# Nanobody variants against Daphnia dual specificity protein phosphatase 23

Target, dual specificity protein phosphatase 23 from Daphnia: MDSSTPRNFSWLEDGKIAALAFPEKREDLEFLANQGIRYLVTLTKELKPRVEEVPALIGINICVDDYCTFTLEQVQQFISICEKALEKKEGIAVHCRAGIGRTGTLLACYLVRFKQLKPEEAILHVRTARPHSIETVEQEKTVADYFKFLYLEQAC

Starting nanobody, numbered sequentially along the chain: QWQLVESGGGLVQAGGSLRLSCTASGFTVSSNATGWYRQTAGNEREWVAWILKYGFTYYADSVKGRFTISRDNAKNTVYLQMNSLKPEDTAVYYCAALDLGFGARRRKRYWGQGTPVTVSS

Folding the sequences together gives this model.
Amino acid sequence: MDSSTPRNFSWLEDGKIAALAFPEKREDLEFLANQGIRYLVTLTKELKPRVEEVPALIGINICVDDYCTFTLEQVQQFISICEKALEKKEGIAVHCRAGIGRTGTLLACYLVRFKQLKPEEAILHVRTARPHSIETVEQEKTVADYFKFLYLEQAC
Amino acid sequence: QWQLVESGGGLVQAGGSLRLSCTASGFTVSSNATGWYRQTAGNEREWVAWILKYGFTYYADSVKGRFTISRDNAKNTVYLQMNSLKPEDTAVYYCAALDLGFGARRRKRYWGQGTPVTVSS
């Protein structure tokens, strides 16, 4: 009877992408599945949720240290997962320890890619929806670098 | 399928103005980043400006404050208003659109034929 919404859970975009703090209990994972979430993206290195206990979820690891940021390749990996999920009309959840720094960084990159926001506006959107998100200057730079890669550099 | 047709280029004196137009077909400018590049002989195309899905605009530093990108969704057309033109702005101007297909590394730019702009001193 003590089941509740996972810590710091919210949808950034309803039915498509959500974020949360570390899902500590099976009930947290079951909640995600019940919300229509298919993919759980784990950003923590030292601790992993037991995603295999909830067969409806597919666990994916893109691990970085706390207060660190992502390489361009890691951002592209995350975006590729989002593309697959959106094509199948399945939800994605992304989490780190608190669900704000590392998690917020990738949420902003999602907005750059799928909502075509400029970096500053993507960051503002995430911070408005999830207070205190995107904790370091290096994390902010990752969002700007992804924008430059996507829109300003030549592509084959 | 995707096509872009530029117009409005020509000869203009330094300090003058020109307005370039780019009419799109096969996609909508309201849903896809559309913008301008320019190219001088022997050089790679240089990005100039984008107008993004929600109307946000973004400019290269070399044109910021002098050029304005805008669009008319009903005509499926993007404009580049070029003011305070300098001889360094002389180039062939290309309309471009970005197709962000599936795959994080899949980006395809579509190009118009180009419209020459010459700024005389």

All structures and changes in binding described here were computed, and none was measured.

Candidate 1. Swapping N to D at position 32, in CDR1, left predicted binding about the same. The asparagine had no steady contact with the target, whereas the aspartate made a hydrogen bond through its backbone to target Q116. That bond brought no evident advantage, and the starting design remained the reference, the best design so far.

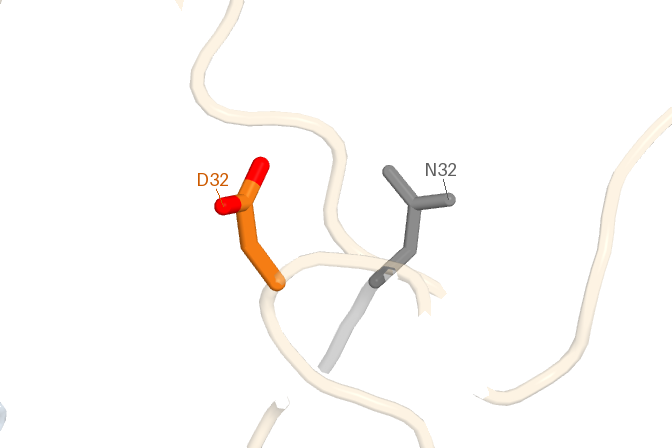
N to D at position 32, with the old binder laid onto the new pose, the old side chain gray and the new one orange; target residues, blue in close-ups, are too distant to be drawn. Here and below, any dashes link polar atoms that lie close in one sampled model; the text counts only contacts that most of the models share.

Candidate 2. With R to I at position 109, in CDR3, predicted binding was weaker. The arginine had hydrogen-bonded to the backbone of target Y151 and E153, where a helix gives way to a loop. The variant could not be placed reliably on the target, plausibly because an isoleucine side chain has no way to donate those bonds.

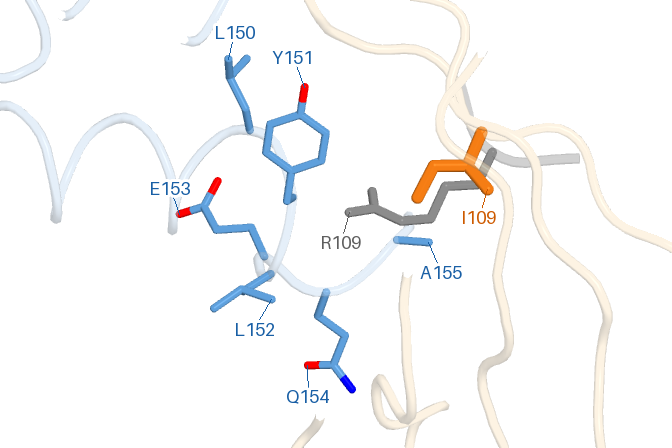
R to I at position 109, beside the target stretch from L150 to A155.

Candidate 3. The swap of R to Y at position 107, also in CDR3, was expected to hurt. In the reference, this arginine lay against target F149 and L150 and hydrogen-bonded to the F149 backbone. No dependable pose emerged for the tyrosine variant. Its stiff ring may have been unable to combine packing and hydrogen bonding as the long, flexible arginine did.

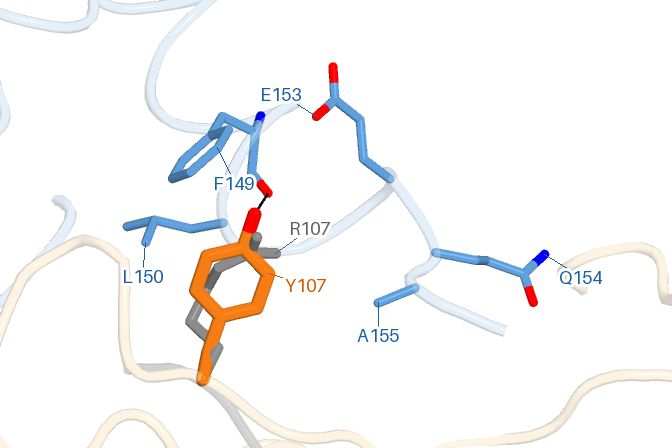
R to Y at position 107, with target F149, L150 and E153 to A155.

Candidate 4. Changing F to H at position 102, in CDR3, made the nanobody less likely to bind, by the model. The phenylalanine had rested against target E83 and E87, and the variant's placement was uncertain. Glutamates have nonpolar carbons below their charged tips, which may have suited a phenyl ring better than the smaller, more polar histidine.

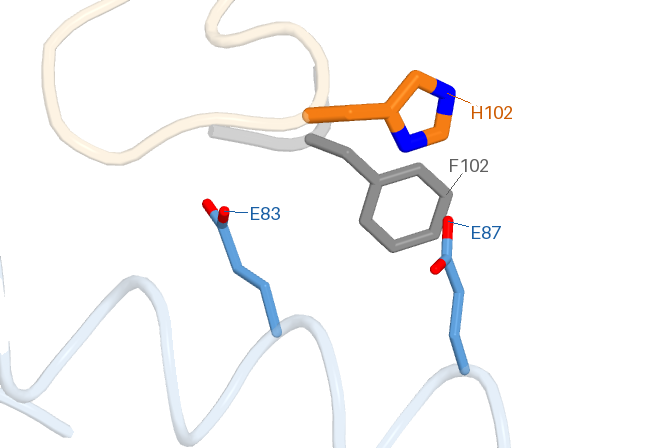
F to H at position 102, next to target E83 and E87.

Candidate 5. A to H at position 104, in CDR3, was superior by the score and became the reference. The alanine's backbone had hydrogen-bonded to target E83, while the histidine held no steady contact, so the site itself did not explain the gain. Elsewhere, the backbone of binder T57 gained a hydrogen bond to target K118, and binder R107 gained one to the backbone of target L150. Binder L100 picked up target Q116 but gave up Y151 and its backbone bond to R113.

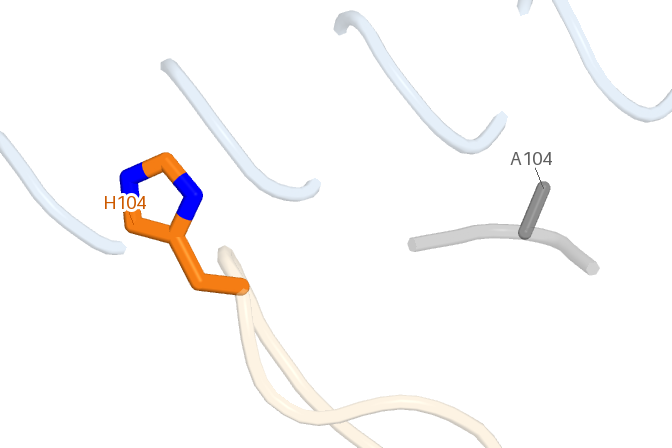
A to H at position 104, with the old binder laid onto the new pose and no target residue near enough to draw.

Candidate 6. Predicted binding was far weaker after L to W at position 100. This CDR3 leucine had been in contact with target Q116 and L150, and with tryptophan the model found no convincing arrangement of the complex. The much larger indole ring probably did not fit the space between the binder loop and the target.

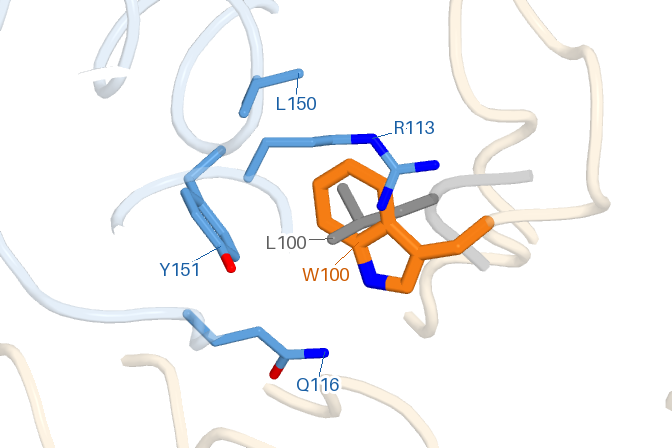
L to W at position 100, among target R113, Q116, L150 and Y151.

Candidate 7. L to A at position 98, in CDR3, was expected to hurt greatly. The leucine had packed against target Y151, as did binder A33, W50 and L52. The alanine variant had no trustworthy pose. Cutting the side chain back to a methyl group likely left a gap in the nonpolar lining around that tyrosine.

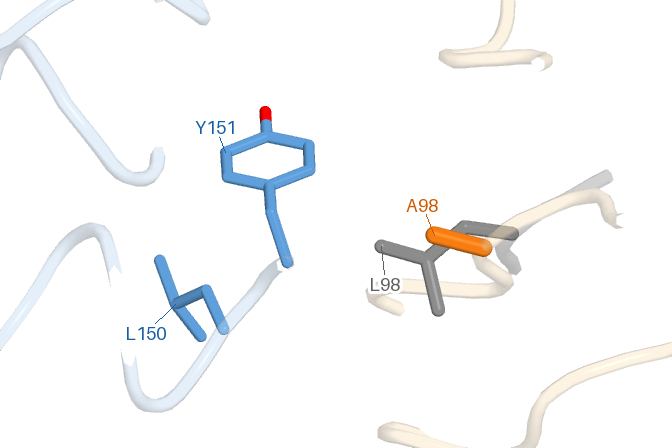
L to A at position 98, with target L150 and Y151.

Candidate 8. The swap of A to P at position 33, in CDR1, strengthened predicted binding and was carried forward alongside H104. Alanine had touched only target Y151, whereas proline reached Q116 as well. Binder L100 also regained its contact with target Y151, although binder T57 lost its backbone bond to target K118. The compact proline ring may have filled the space more fully while stiffening the loop.

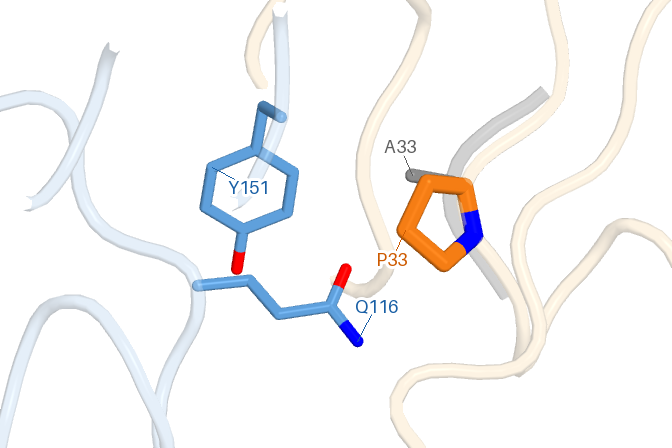
A to P at position 33, with target Q116 and Y151.

Candidate 9. By the model, R to S at position 107 left the nanobody much less likely to bind. The arginine had lain against target F149 and bonded to its backbone, but serine kept no lasting contact. It was presumably too short to reach the helix. Together with the tyrosine result, this suggested that the site needed both the reach and the hydrogen-bonding tip of arginine.

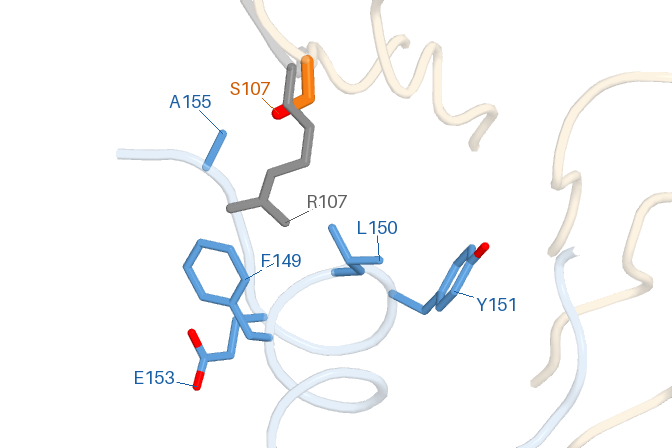
R to S at position 107, with target F149, L150, Y151, E153 and A155.

Candidate 10. Y to E at position 58, in CDR2, was far inferior by the score. The tyrosine had packed against target K118, F147 and L152. Glutamate replaced that packing with a salt bridge to K118, and the backbone of binder T57 bonded to the same lysine. Pairing the charges apparently could not make up for taking an aromatic ring off the hydrophobic patch.

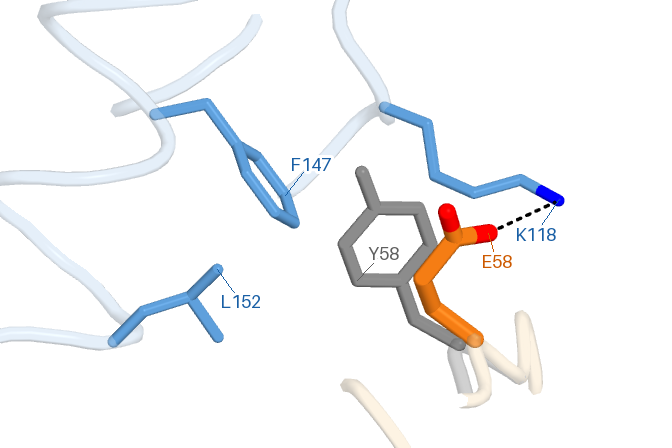
Y to E at position 58, with target K118, F147 and L152.

Candidate 11. Y to H at position 58 gave weaker predicted binding. Histidine preserved the tyrosine's contacts with target K118 and F147 but not the one with L152. The penalty was smaller than with glutamate, consistent with a site that favored a ring, and preferably one large enough to span the whole patch.

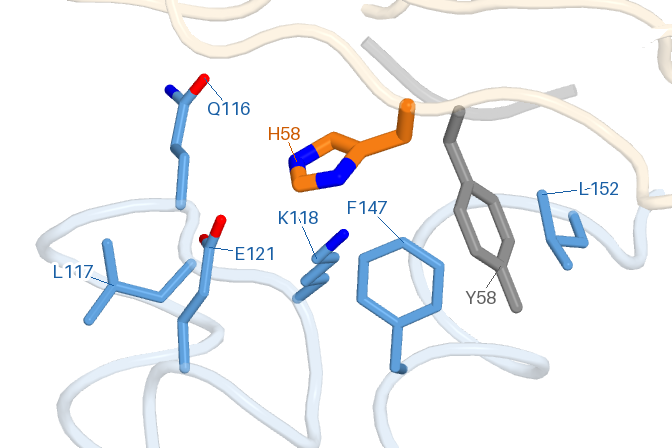
Y to H at position 58, with target residues including K118, E121, F147 and L152.

Candidate 12. Swapping F to Y at position 102 was expected to hurt. Phenylalanine had touched target E83 and E87, and tyrosine retained only E87. Since histidine had also fared worse here, the likely preference was for a ring without polar groups, even though the neighboring target residues were charged.

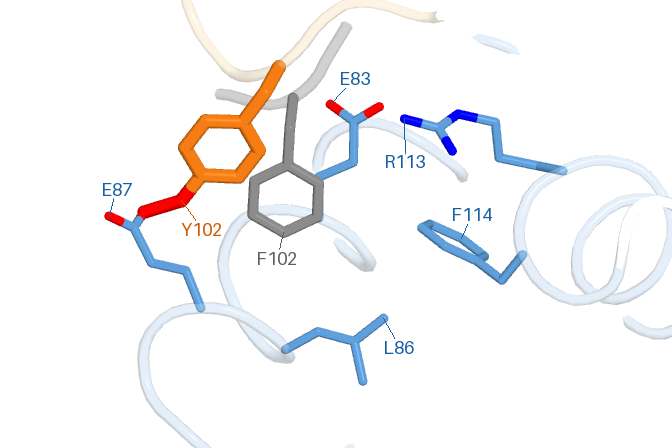
F to Y at position 102, with target E83, L86, E87, R113 and F114.

Candidate 13. With R to L at position 105, in CDR3, the nanobody was more likely to bind, by the model, and this became the reference. The arginine had no stable partner, while leucine settled against target Q76. Binder H104 now packed against target Q76 and I79 and bonded to the Q76 backbone. In exchange, binder L100 lost target Q116 and Y151, and binder G101 lost its backbone bond to target R113. The gain may have come from seating this part of CDR3 more closely on the helix bearing Q76.

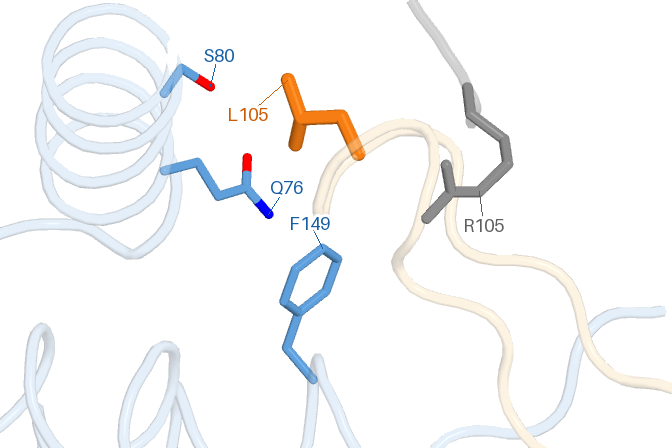
R to L at position 105, with the old binder laid onto the new pose near target Q76, S80 and F149.

Candidate 14. F to Y at position 56, in CDR2, made no appreciable difference to the score and was not kept. Phenylalanine had contacted target L117, K118 and E121, and tyrosine held on to L117 and E121. The ring seemed to do much the same work with or without the hydroxyl.

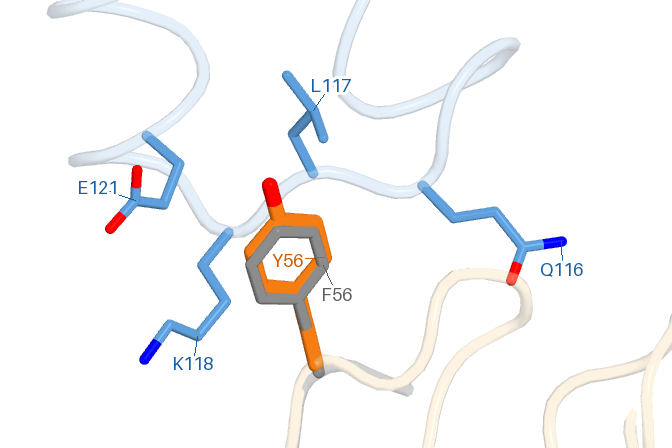
F to Y at position 56, with target Q116, L117, K118 and E121.

Candidate 15. After P to Q at position 33, predicted binding was much weaker. Proline had fitted against target Q116 and Y151, and the glutamine variant could not be positioned with confidence. Both alanine and proline had been accommodated, so a longer, polar side chain probably crowded a site suited to small nonpolar ones.

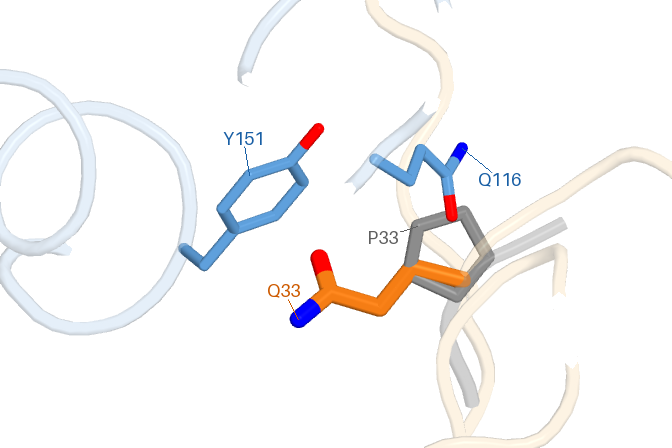
P to Q at position 33, with target Q116 and Y151.

Candidate 16. L to D at position 98 was far inferior to the reference by the score. The leucine had rested on target Y151, and no reliable complex was obtained with aspartate. Burying a charge beside that ring would be costly. As with alanine, the result pointed to a need for hydrophobic bulk here.

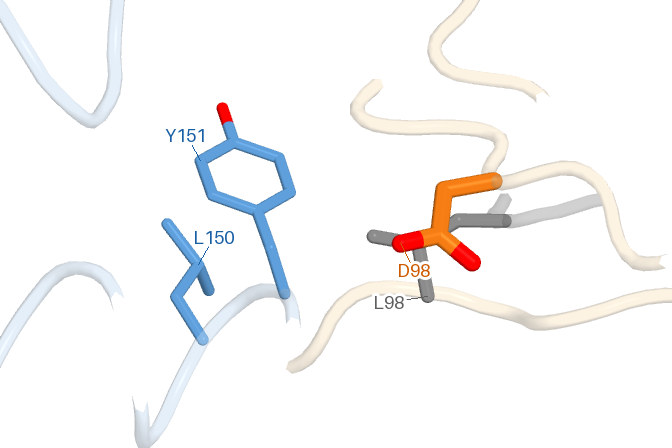
L to D at position 98, with target L150 and Y151.

Candidate 17. The swap of H to I at position 104 was expected to hurt badly. In the current reference, histidine packed against target Q76, I79, E83 and Y146. It also hydrogen-bonded to S80, Y146 and the Q76 backbone, and through its own backbone to E83. Isoleucine only grazed S80. Binder L52, F56 and L105 lost their respective contacts with target F147, E121 and Q76, although binder L100 gained target L150. A branched hydrocarbon apparently could not anchor the loop as the polar ring had.

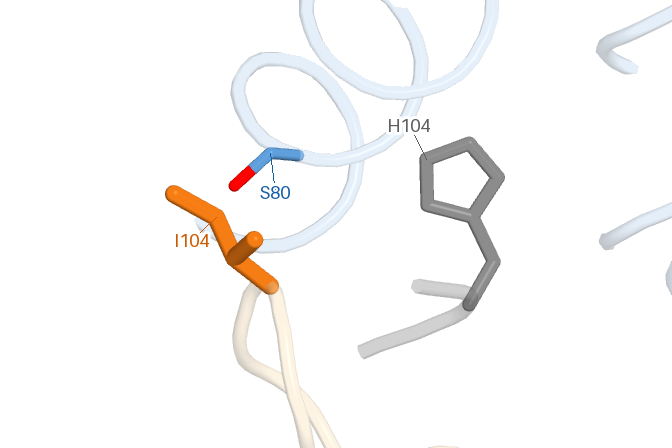
H to I at position 104, with the old binder laid onto the new pose beside target S80.

Candidate 18. H to V at position 104 made predicted binding far weaker. Valine touched target Q76, I79 and S80 and kept the backbone bond to E83, but lacked histidine's side-chain hydrogen bonds and its contact with Y146. Binder L100 traded target R113 for L150 and Y151, binder F102 gained target E83, and binder L105 lost target Q76. Because valine stayed against the helix yet fared so poorly, packing alone seemed insufficient at this position.

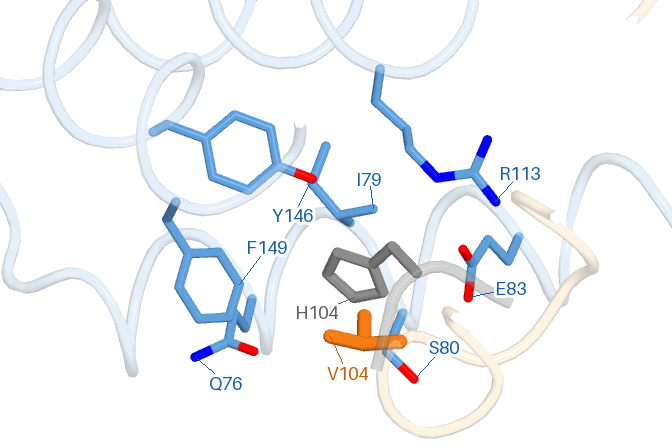
H to V at position 104, with target residues including Q76, I79, S80, E83 and Y146.

The best design overall was candidate 13, which combined A to P at position 33, A to H at position 104 and R to L at position 105. Its predicted binding was far stronger than that of the starting nanobody, and its interface was modelled with confidence.

Final nanobody: QWQLVESGGGLVQAGGSLRLSCTASGFTVSSNPTGWYRQTAGNEREWVAWILKYGFTYYADSVKGRFTISRDNAKNTVYLQMNSLKPEDTAVYYCAALDLGFGHLRRKRYWGQGTPVTVSS

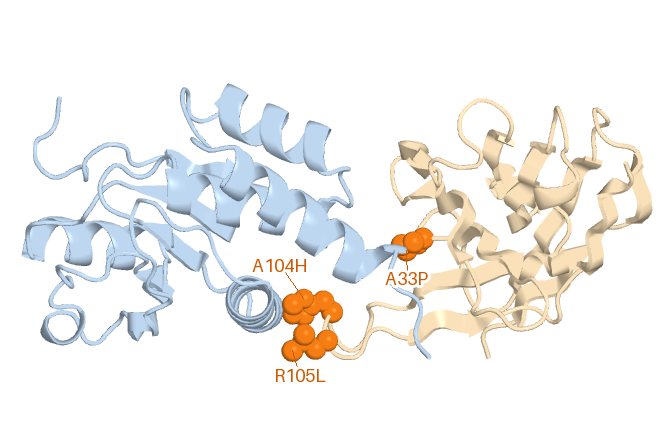
The whole final complex, with the target pale blue, the binder pale orange and the side chains that differ from the start shown as orange spheres.

The predictions favored a binder that surrounded target Y151 with nonpolar side chains: a compact proline at position 33 and a leucine at 98, alongside the untested W50 and L52. In CDR2, they favored a large aromatic ring at 58 across target K118, F147 and L152, while position 56 accepted either phenylalanine or tyrosine. In CDR3, they favored arginines at 107 and 109 for bonding to the target backbone at F149, Y151 and E153. Histidine at 104 linked the helix bearing target Q76 to target Y146, apparently helped by leucine at binder position 105. Leucine was preferred at 100 and phenylalanine at 102, although the latter had no steady contact in the final complex.

By the same predictions, the swaps to avoid were those that put long or bulky side chains at 33 or 100, shrank or charged 98, made the ring at 102 more polar, or removed the hydrogen-bonding side chains at 104, 107 and 109. Trading the aromatic packing at 58 for a salt bridge was also strongly disfavored.